User: How can a small protein grip a site that mixes nonpolar side chains with exposed backbone and polar groups, which need hydrogen-bond partners once water is displaced? The target is a peptidoglycan-binding domain-containing protein from Bacillota, possibly a single domain of it, and the design is a 73-residue minibinder.

Target: MADQLVLRAQQYLNSMYGTHGAWVDLEENGLTGTVMIEGLVRAFQIQNNVPNVTGYLGPYTIQVMKNLPKISKMDPEDEPDPNVCLIQCALFCKGYNAGGVTGICYTTGENAVKEMQEDANIGVTGVIDWKVWAGLFSMYWFKLVSGGNTTMQTIQR

Starting binder: HVKKKDLTKIAAIEYRDDQSKKPAQMNLYQSKKGNLYVTIIMDGKETEVRPATDAELFMVMMNIMHHNGKRFR

Computed backbone of the complex, before any changes:
């Protein structure tokens, strides 16, 4: 099903990053799939100066995410942050209501981040940290399914 | 240093390296004390075992949860 928020994200990303040599135009169809998530990763890599813009989420790009300042709930009067725009786009693609692609993570955005963190079984803080970045920009979604996976328990410790 | 023979392999994931685009496999190992280590296979060559980084551990966790999460609501 086409999603108007995903469509808005596609339009934003093409408009903002479309002149970069490594950008691959997204089909503006309101559908989230592998190509859309690769586009989000390319946008992150462009925005945050990752040397090779590949569309793959991997160790170098995640280390860049770890180096970013955490983003707490902003004020409505703050300057728009392009990285918050990317988070808002990714939230839409993963089915969370970010409120808009505004660059300002306020009450609605904070609640959307908390919902994602709860679903991913990570600390529910409403703060955009590297785990929020990596989780939202992955091809995978964090949900605990059945218990008994020792690797998951060891990693979380 | 720590030898791979003294470790238990507990996970493996396949990915593409985000800078080189090359296919890679990350193998996760655990010592008896619970410490976590990795090797990377790329171009048919396996690296020496070394401690896992936080980013690598998060990648493994995301991969495992994705496989399980898609089947439950």
């Amino acid at each position: 099903m086409a999603d108007q928020l995903v469509l808005r994200a596609q339009q934003y990303l093409n408009s903002m990053y479309g002149t970069h040599g490594a950008w691959v135009d997204l089909e503006e169809n309101g559908l989230t799939g592998t190509v859309m998530i690769e586009g989000l990763v390319r946008a992150f890599q462009i925005q945050n100066n990752v040397p090779n813009v590949t569309g793959y989420l991997g160790p170098y790009t995640i280390q860049v995410m770890k180096n970013l300042p955490k983003i707490s709930k902003m004020d409505p009067e703050d300057e728009p942050d392009p990285n918050v725009c990317l988070i808002q786009c990714a939230l839409f693609c993963k089915g969370y209501n970010a409120g808009g692609v505004t660059g300002i993570c306020y009450t609605t955005g904070e609640n959307a981040v908390k919902e994602m963190q709860e679903d991913a079984n990570i600390g529910v803080t409403g703060v955009i940290d590297w785990k929020v970045w990596a989780g939202l920009f992955s091809m995978y979604w964090f949900k605990l399914v059945s218990g008994g996976n020792t690797t998951m328990q060891t990693i979380q410790r | 240093h720590v030898k791979k023979k003294d470790l238990t392999k507990i996970a493996a994931i396949e990915y593409r390296d985000d800078q080189s685009k090359k296919p890679a496999q990350m193998n996760l190992y655990q010592s008896k004390k619970g410490n976590l280590y990795v090797t990377i296979i790329m171009d048919g060559k396996e690296t020496e075992v070394r401690p896992a980084t936080d980013a690598e551990l998060f990648m493994v966790m995301m991969n495992i949860m994705h496989h399980n999460g898609k089947r439950f609501r």

Model: The binder has to match both shape and chemistry. All structures and outcomes here come from computational prediction of the interface, with nothing measured in a laboratory. Each variant is compared with the working design, the best one up to that point.

User: Binder loop residue Q19 hydrogen-bonds with target N52 and lies against N52 and Y60. What does Q19M do?

Model: The modelled interface improves, and M19 enters the working design. Methionine gives up the side-chain hydrogen bond but keeps the backbone one and adds packing against target V50. The pose shifts, pairing binder A12 with target V145, so the gain may reflect both nonpolar contact and better seating.

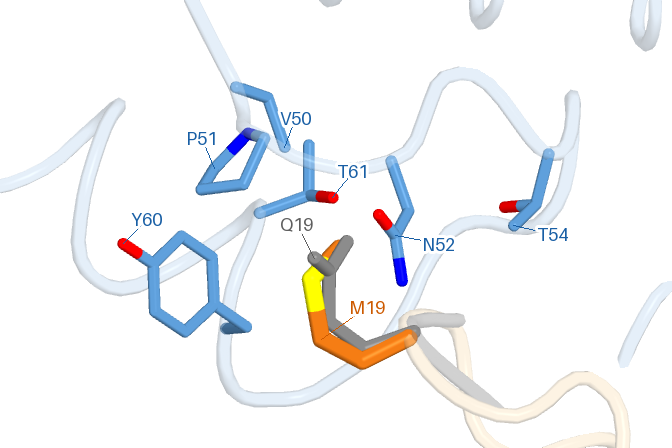
Q19M near target V50, N52 and Y60, with the old side chain gray, the new one orange and target residues blue. Each close-up shows one of several predicted models, with close polar atoms joined by dashes; the discussion ignores those that don't recur across predictions.

User: In the binder's first strand, I13 rests on target F142 and L144. How does I13Q fare?

Model: It is predicted to be severely damaging. No reliable pose emerges, so new contacts cannot be described. A polar amide probably suits this hydrophobic patch poorly.

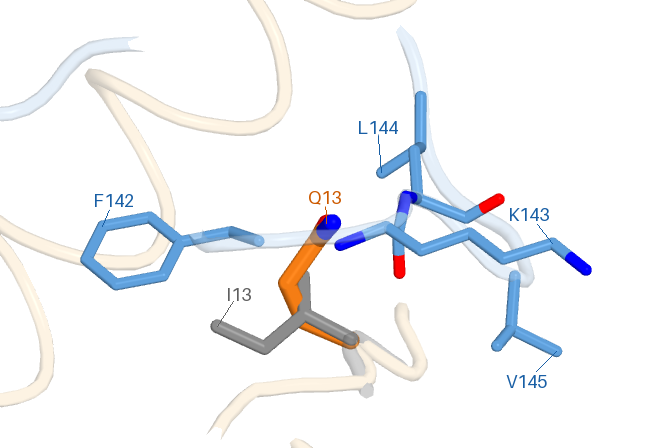
I13Q laid onto the earlier pose, beside target F142 and L144.

User: Binder A12 touches target V145 and forms backbone hydrogen bonds with V145 and S146. What about A12V?

Model: The modelled interface deteriorates sharply. Valine makes no stable contact, the pose moves, and binder E14 loses its backbone bond to target K143. The branched side chain may prevent the close approach that strand pairing needs.

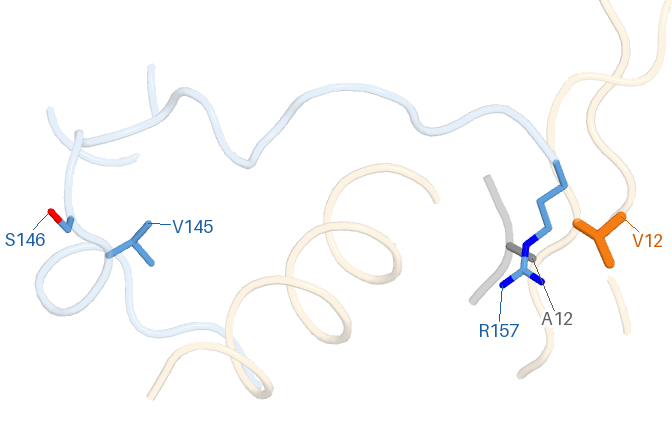
A12V with target V145 and S146.

User: Binder loop residue D18 sits against target Y56 and L57 and hydrogen-bonds to the backbone of G58, Y60 and T61, plus the T61 side chain. What follows from D18M?

Model: This mutation is expected to reduce affinity greatly, and the binder cannot be placed with confidence. Aspartate likely accepts hydrogen bonds from backbone NH groups at the start of a target helix, a role methionine cannot fill.

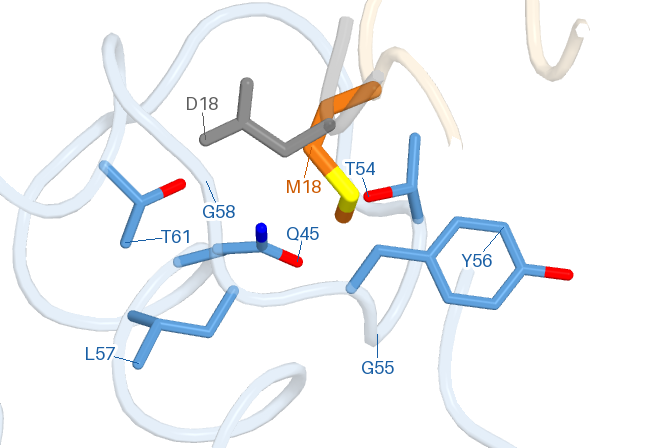
D18M laid onto the earlier pose, near target Y56, G58 and T61.

User: Binder M19 contacts target V50, N52 and Y60. What happens with M19K?

Model: It is predicted to be deleterious. Lysine keeps only the Y60 contact, and binder Y15 leaves target P59. A charged tip is plausibly harder to settle beside V50 than an uncharged one.

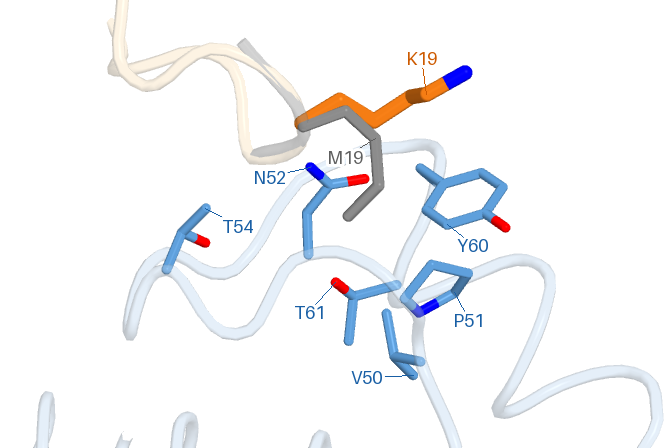
M19K with target V50, N52 and Y60.

User: K70, in the binder's tail, has no consistent target partner. What does K70Y do?

Model: The change is predicted to be neutral, and the working design keeps K70. Tyrosine only grazes target D119, apparently too little to matter.

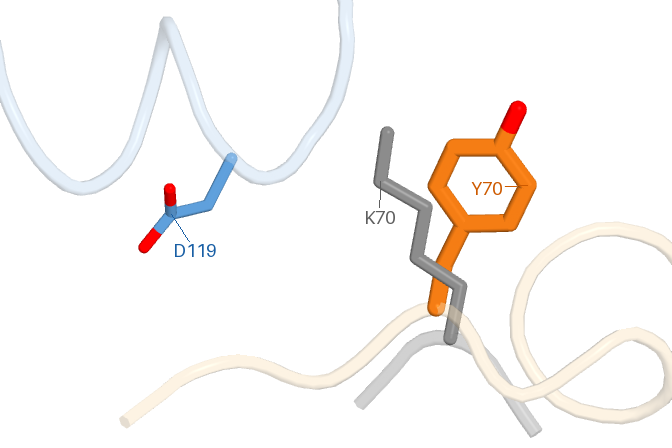
K70Y near target D119.

User: L36, in the binder's third strand, leans on target T154 and I155. And L36A?

Model: The modelled interface deteriorates. Alanine has no lasting target contact, and binder Y15 and R73 lose their packing against target P59 and Y96. Leucine's reach probably helps support the binder against the target helix.

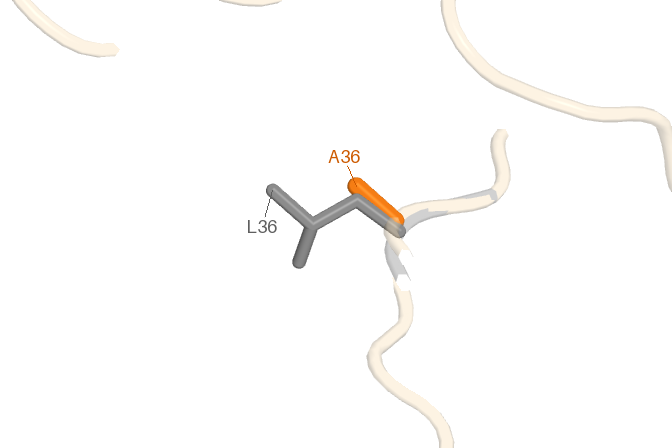
L36A, with the old binder laid onto the new pose and no target residue close enough to draw.

User: A55, in the binder's helix, touches target I62. How does A55V compare?

Model: It is predicted to be beneficial, so V55 is carried forward. Valine meets the same I62, and its extra methyl groups may fill the space there more snugly.

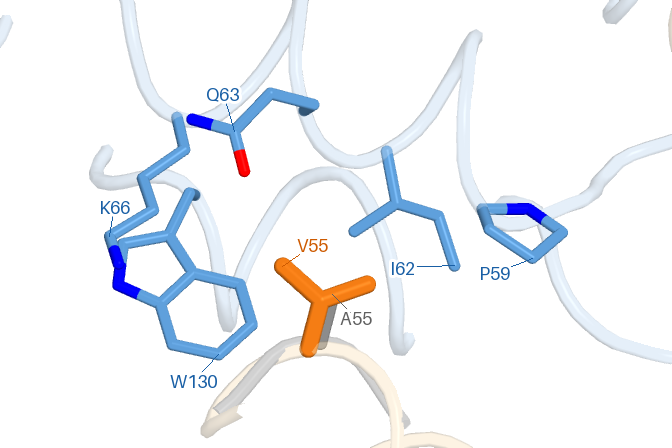
A55V with target P59, I62, K66 and W130.

User: Binder Y15 lies against target P59 and F142. What comes of Y15W?

Model: Tryptophan is expected to reduce affinity. It retains P59 but loses F142, and in the shifted pose binder A12 no longer pairs with target V145 and S146. The larger ring seems to displace the strand.

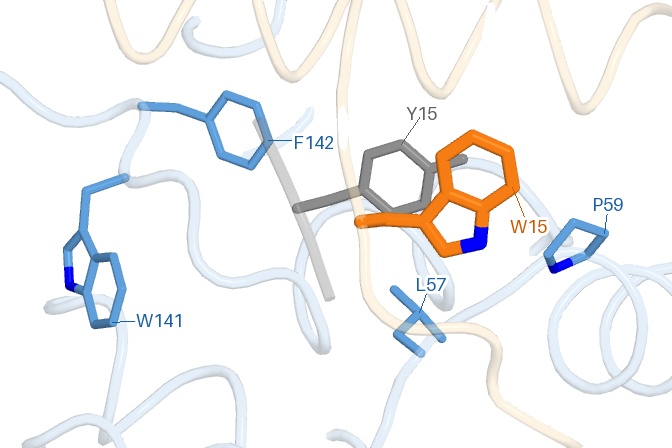
Y15W with target P59, W141 and F142.

User: K21, in the binder's second strand, rests against target T54 and Y56. What about K21G?

Model: It is predicted to be tolerated, with no clear gain, so K21 stays. Glycine just brushes Y56, and binder M19 and L36 each lose some packing. A new hydrogen bond from binder R16 to target Y56 may compensate.

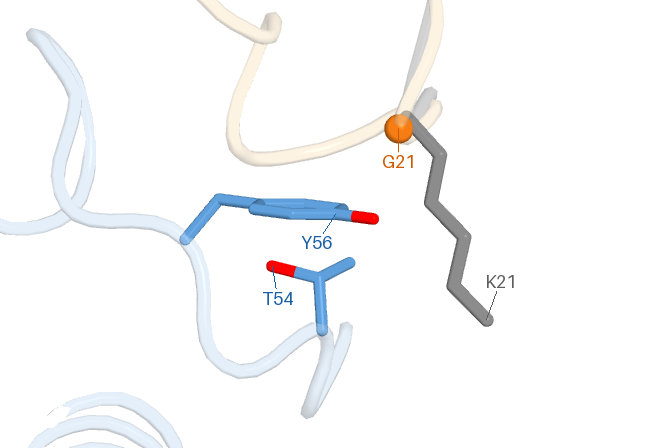
K21G beside target T54 and Y56.

User: Binder tail residue F72 contacts target K94, A120 and G135. What is the effect of F72I?

Model: The modelled interface deteriorates. Isoleucine finds no stable partner, and contacts along the binder's first strand also loosen. The long, flat ring probably reaches a surface that a shorter branched chain cannot.

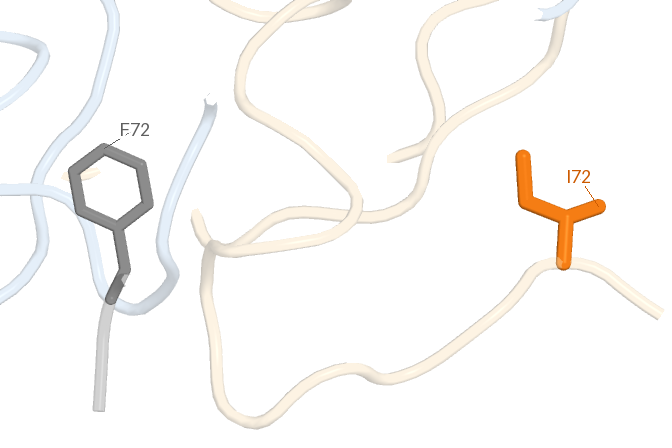
F72I, with the old binder laid onto the new pose and no target residue near enough to show.

User: Back at binder A12, which pairs with target V145 and S146, what does A12M do?

Model: Methionine is predicted to be damaging. The pose shifts, position 12 disengages, and the backbone bond between binder E14 and target K143 disappears. Together with valine, this suggests little room for a larger side chain, branched or flexible.

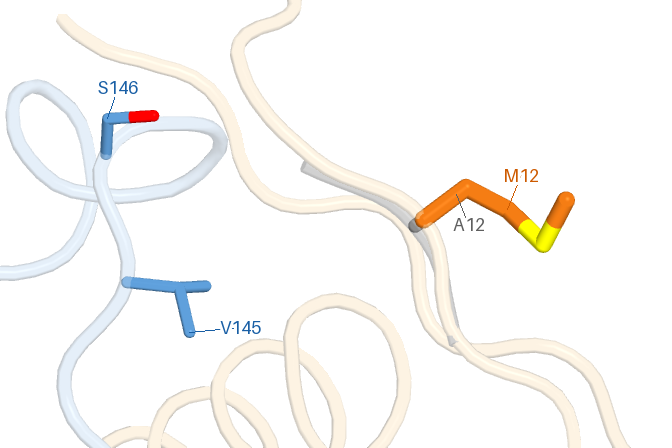
A12M with target V145 and S146.

User: Binder E14 makes that backbone bond and also packs against target K143 and V145. How about E14F?

Model: It is expected to reduce affinity. Phenylalanine holds no steady contact, and as the binder moves, its A12 separates from target V145. Even a backbone bond can depend on the side chain, here perhaps through bulk or the loss of negative charge near K143.

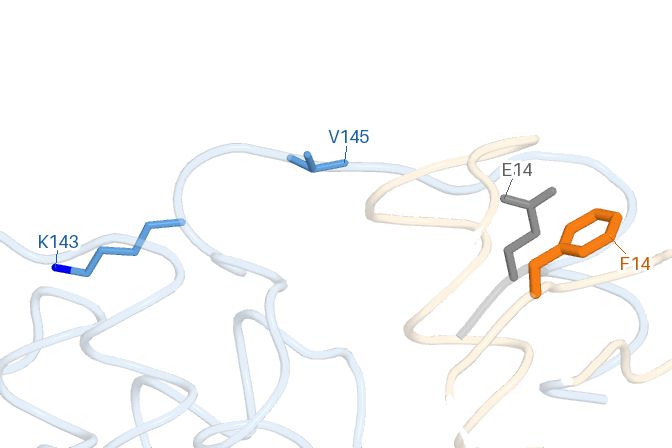
E14F beside target K143 and V145.

User: Q30, in the binder's second strand, only skims target T154 and R157. What happens with Q30R?

Model: The mutation is predicted to be deleterious. Arginine does pack against T154, so the contacts alone do not explain this. Repulsion from target R157 is one possibility.

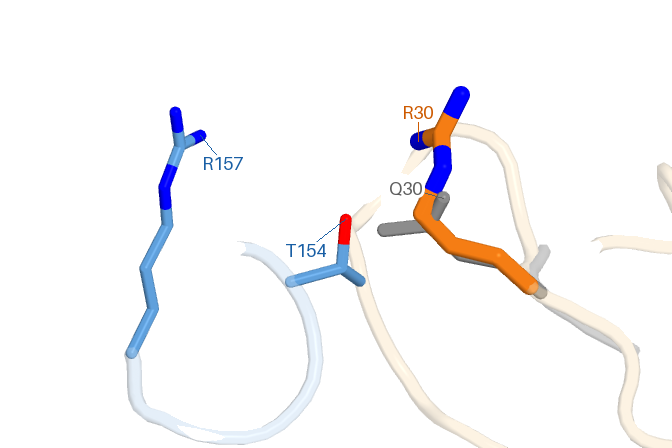
Q30R with target T154 and R157.

User: Binder D18 hydrogen-bonds to target G58, Y60 and T61. What does D18T give?

Model: The modelled interface deteriorates markedly. Threonine bonds to T61 and the backbone of target Y56, but the original backbone network is gone, and binder M19 and K21 lose packing. A neutral hydroxyl apparently cannot replace a carboxylate's two charged oxygens.

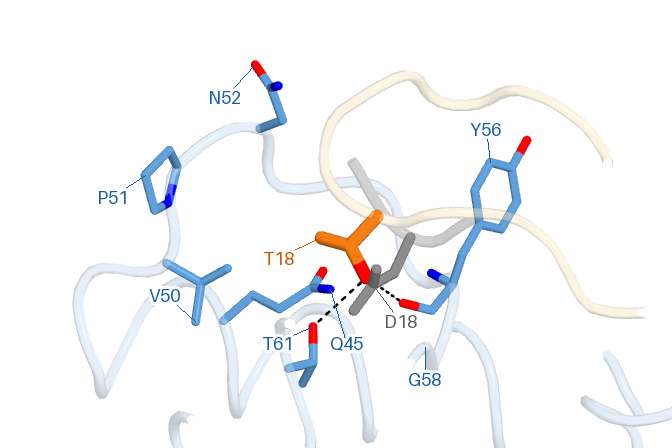
D18T near target Y56, G58 and T61.

User: In the binder's helix, M65 touches target A120 and M152. And M65A?

Model: Alanine is predicted to be damaging. It scarcely reaches M152, although binder M61 gains contact with target I155. Shortening the side chain likely leaves a gap between the two target helices that methionine bridges.

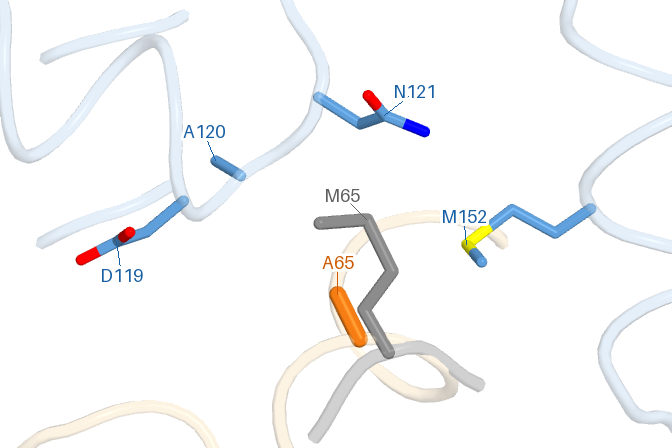
M65A with target A120 and M152.

User: What about D18S, at the binder aspartate that bonds to target G58, Y60 and T61?

Model: Serine is expected to reduce affinity substantially. It makes only glancing contacts, and binder M19 trades target V50 and N52 for P51. Taken with methionine and threonine, this points to a need for aspartate's charge and geometry.

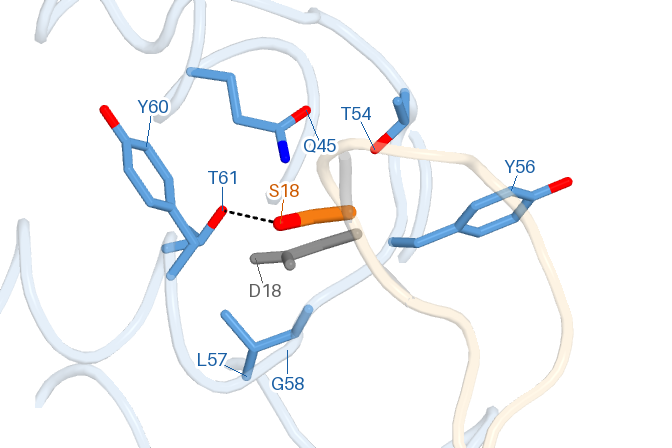
D18S near target G58, Y60 and T61.

User: Binder helix residue N63 lies against target F142 and L144 and hydrogen-bonds to their backbone. What does N63A do?

Model: It is predicted to be advantageous, and A63 joins the working design. Alanine still contacts both residues without those bonds. Binder M61 gains packing with target I155, while binder E14 loses packing with target K143. Burying the amide may cost more in lost hydration than its hydrogen bonds repay.

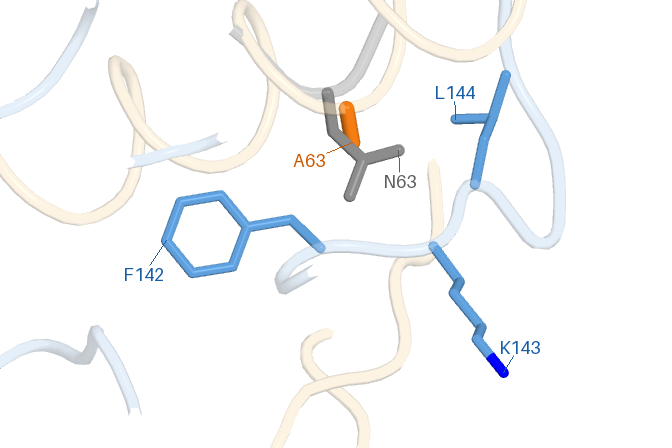
N63A with target F142, K143 and L144.

User: Which design ranks best overall?

Model: The one combining Q19M, A55V and N63A. Its modelled interface improves greatly over the start and is predicted with confidence.

Final binder: HVKKKDLTKIAAIEYRDDMSKKPAQMNLYQSKKGNLYVTIIMDGKETEVRPATDVELFMVMMAIMHHNGKRFR

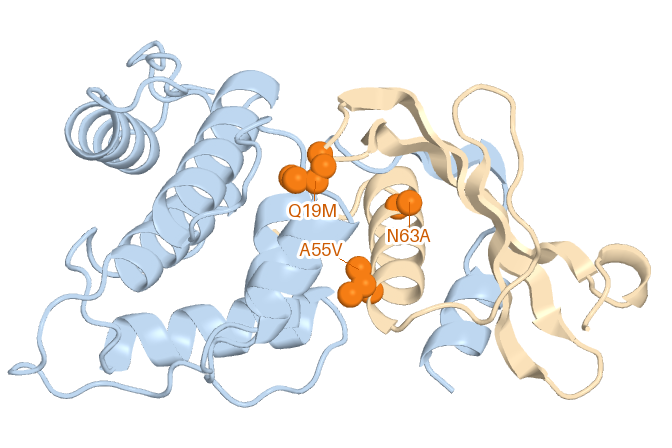
The final complex, with the target pale blue, the binder pale orange and side chains that differ from the start as orange spheres.

User: What does this target want from a binder?

Model: The predictions favor an aspartate at binder position 18, bonding to target G58, Y60 and T61, with a flexible nonpolar M19 beside it. They also favor a strand paired with target K143 to S146, carrying a small A12, a hydrophobic I13, and E14 and Y15 rather than bulkier rings.

Around these anchors, they favor fitted nonpolar side chains on the binder: V55 against target I62, a small A63 against F142 and L144, and enough reach at L36, M65 and aromatic F72. Binder F58, M59, M61, M62 and I64 also pack against the target, though no variant probes them. Positions 21 and 70 appear more permissive.

The changes to avoid, by these predictions, are replacing the aspartate, crowding the paired strand, making position 13 polar, adding positive charge at 19 or 30, and shortening the side chains at 36, 65 or 72.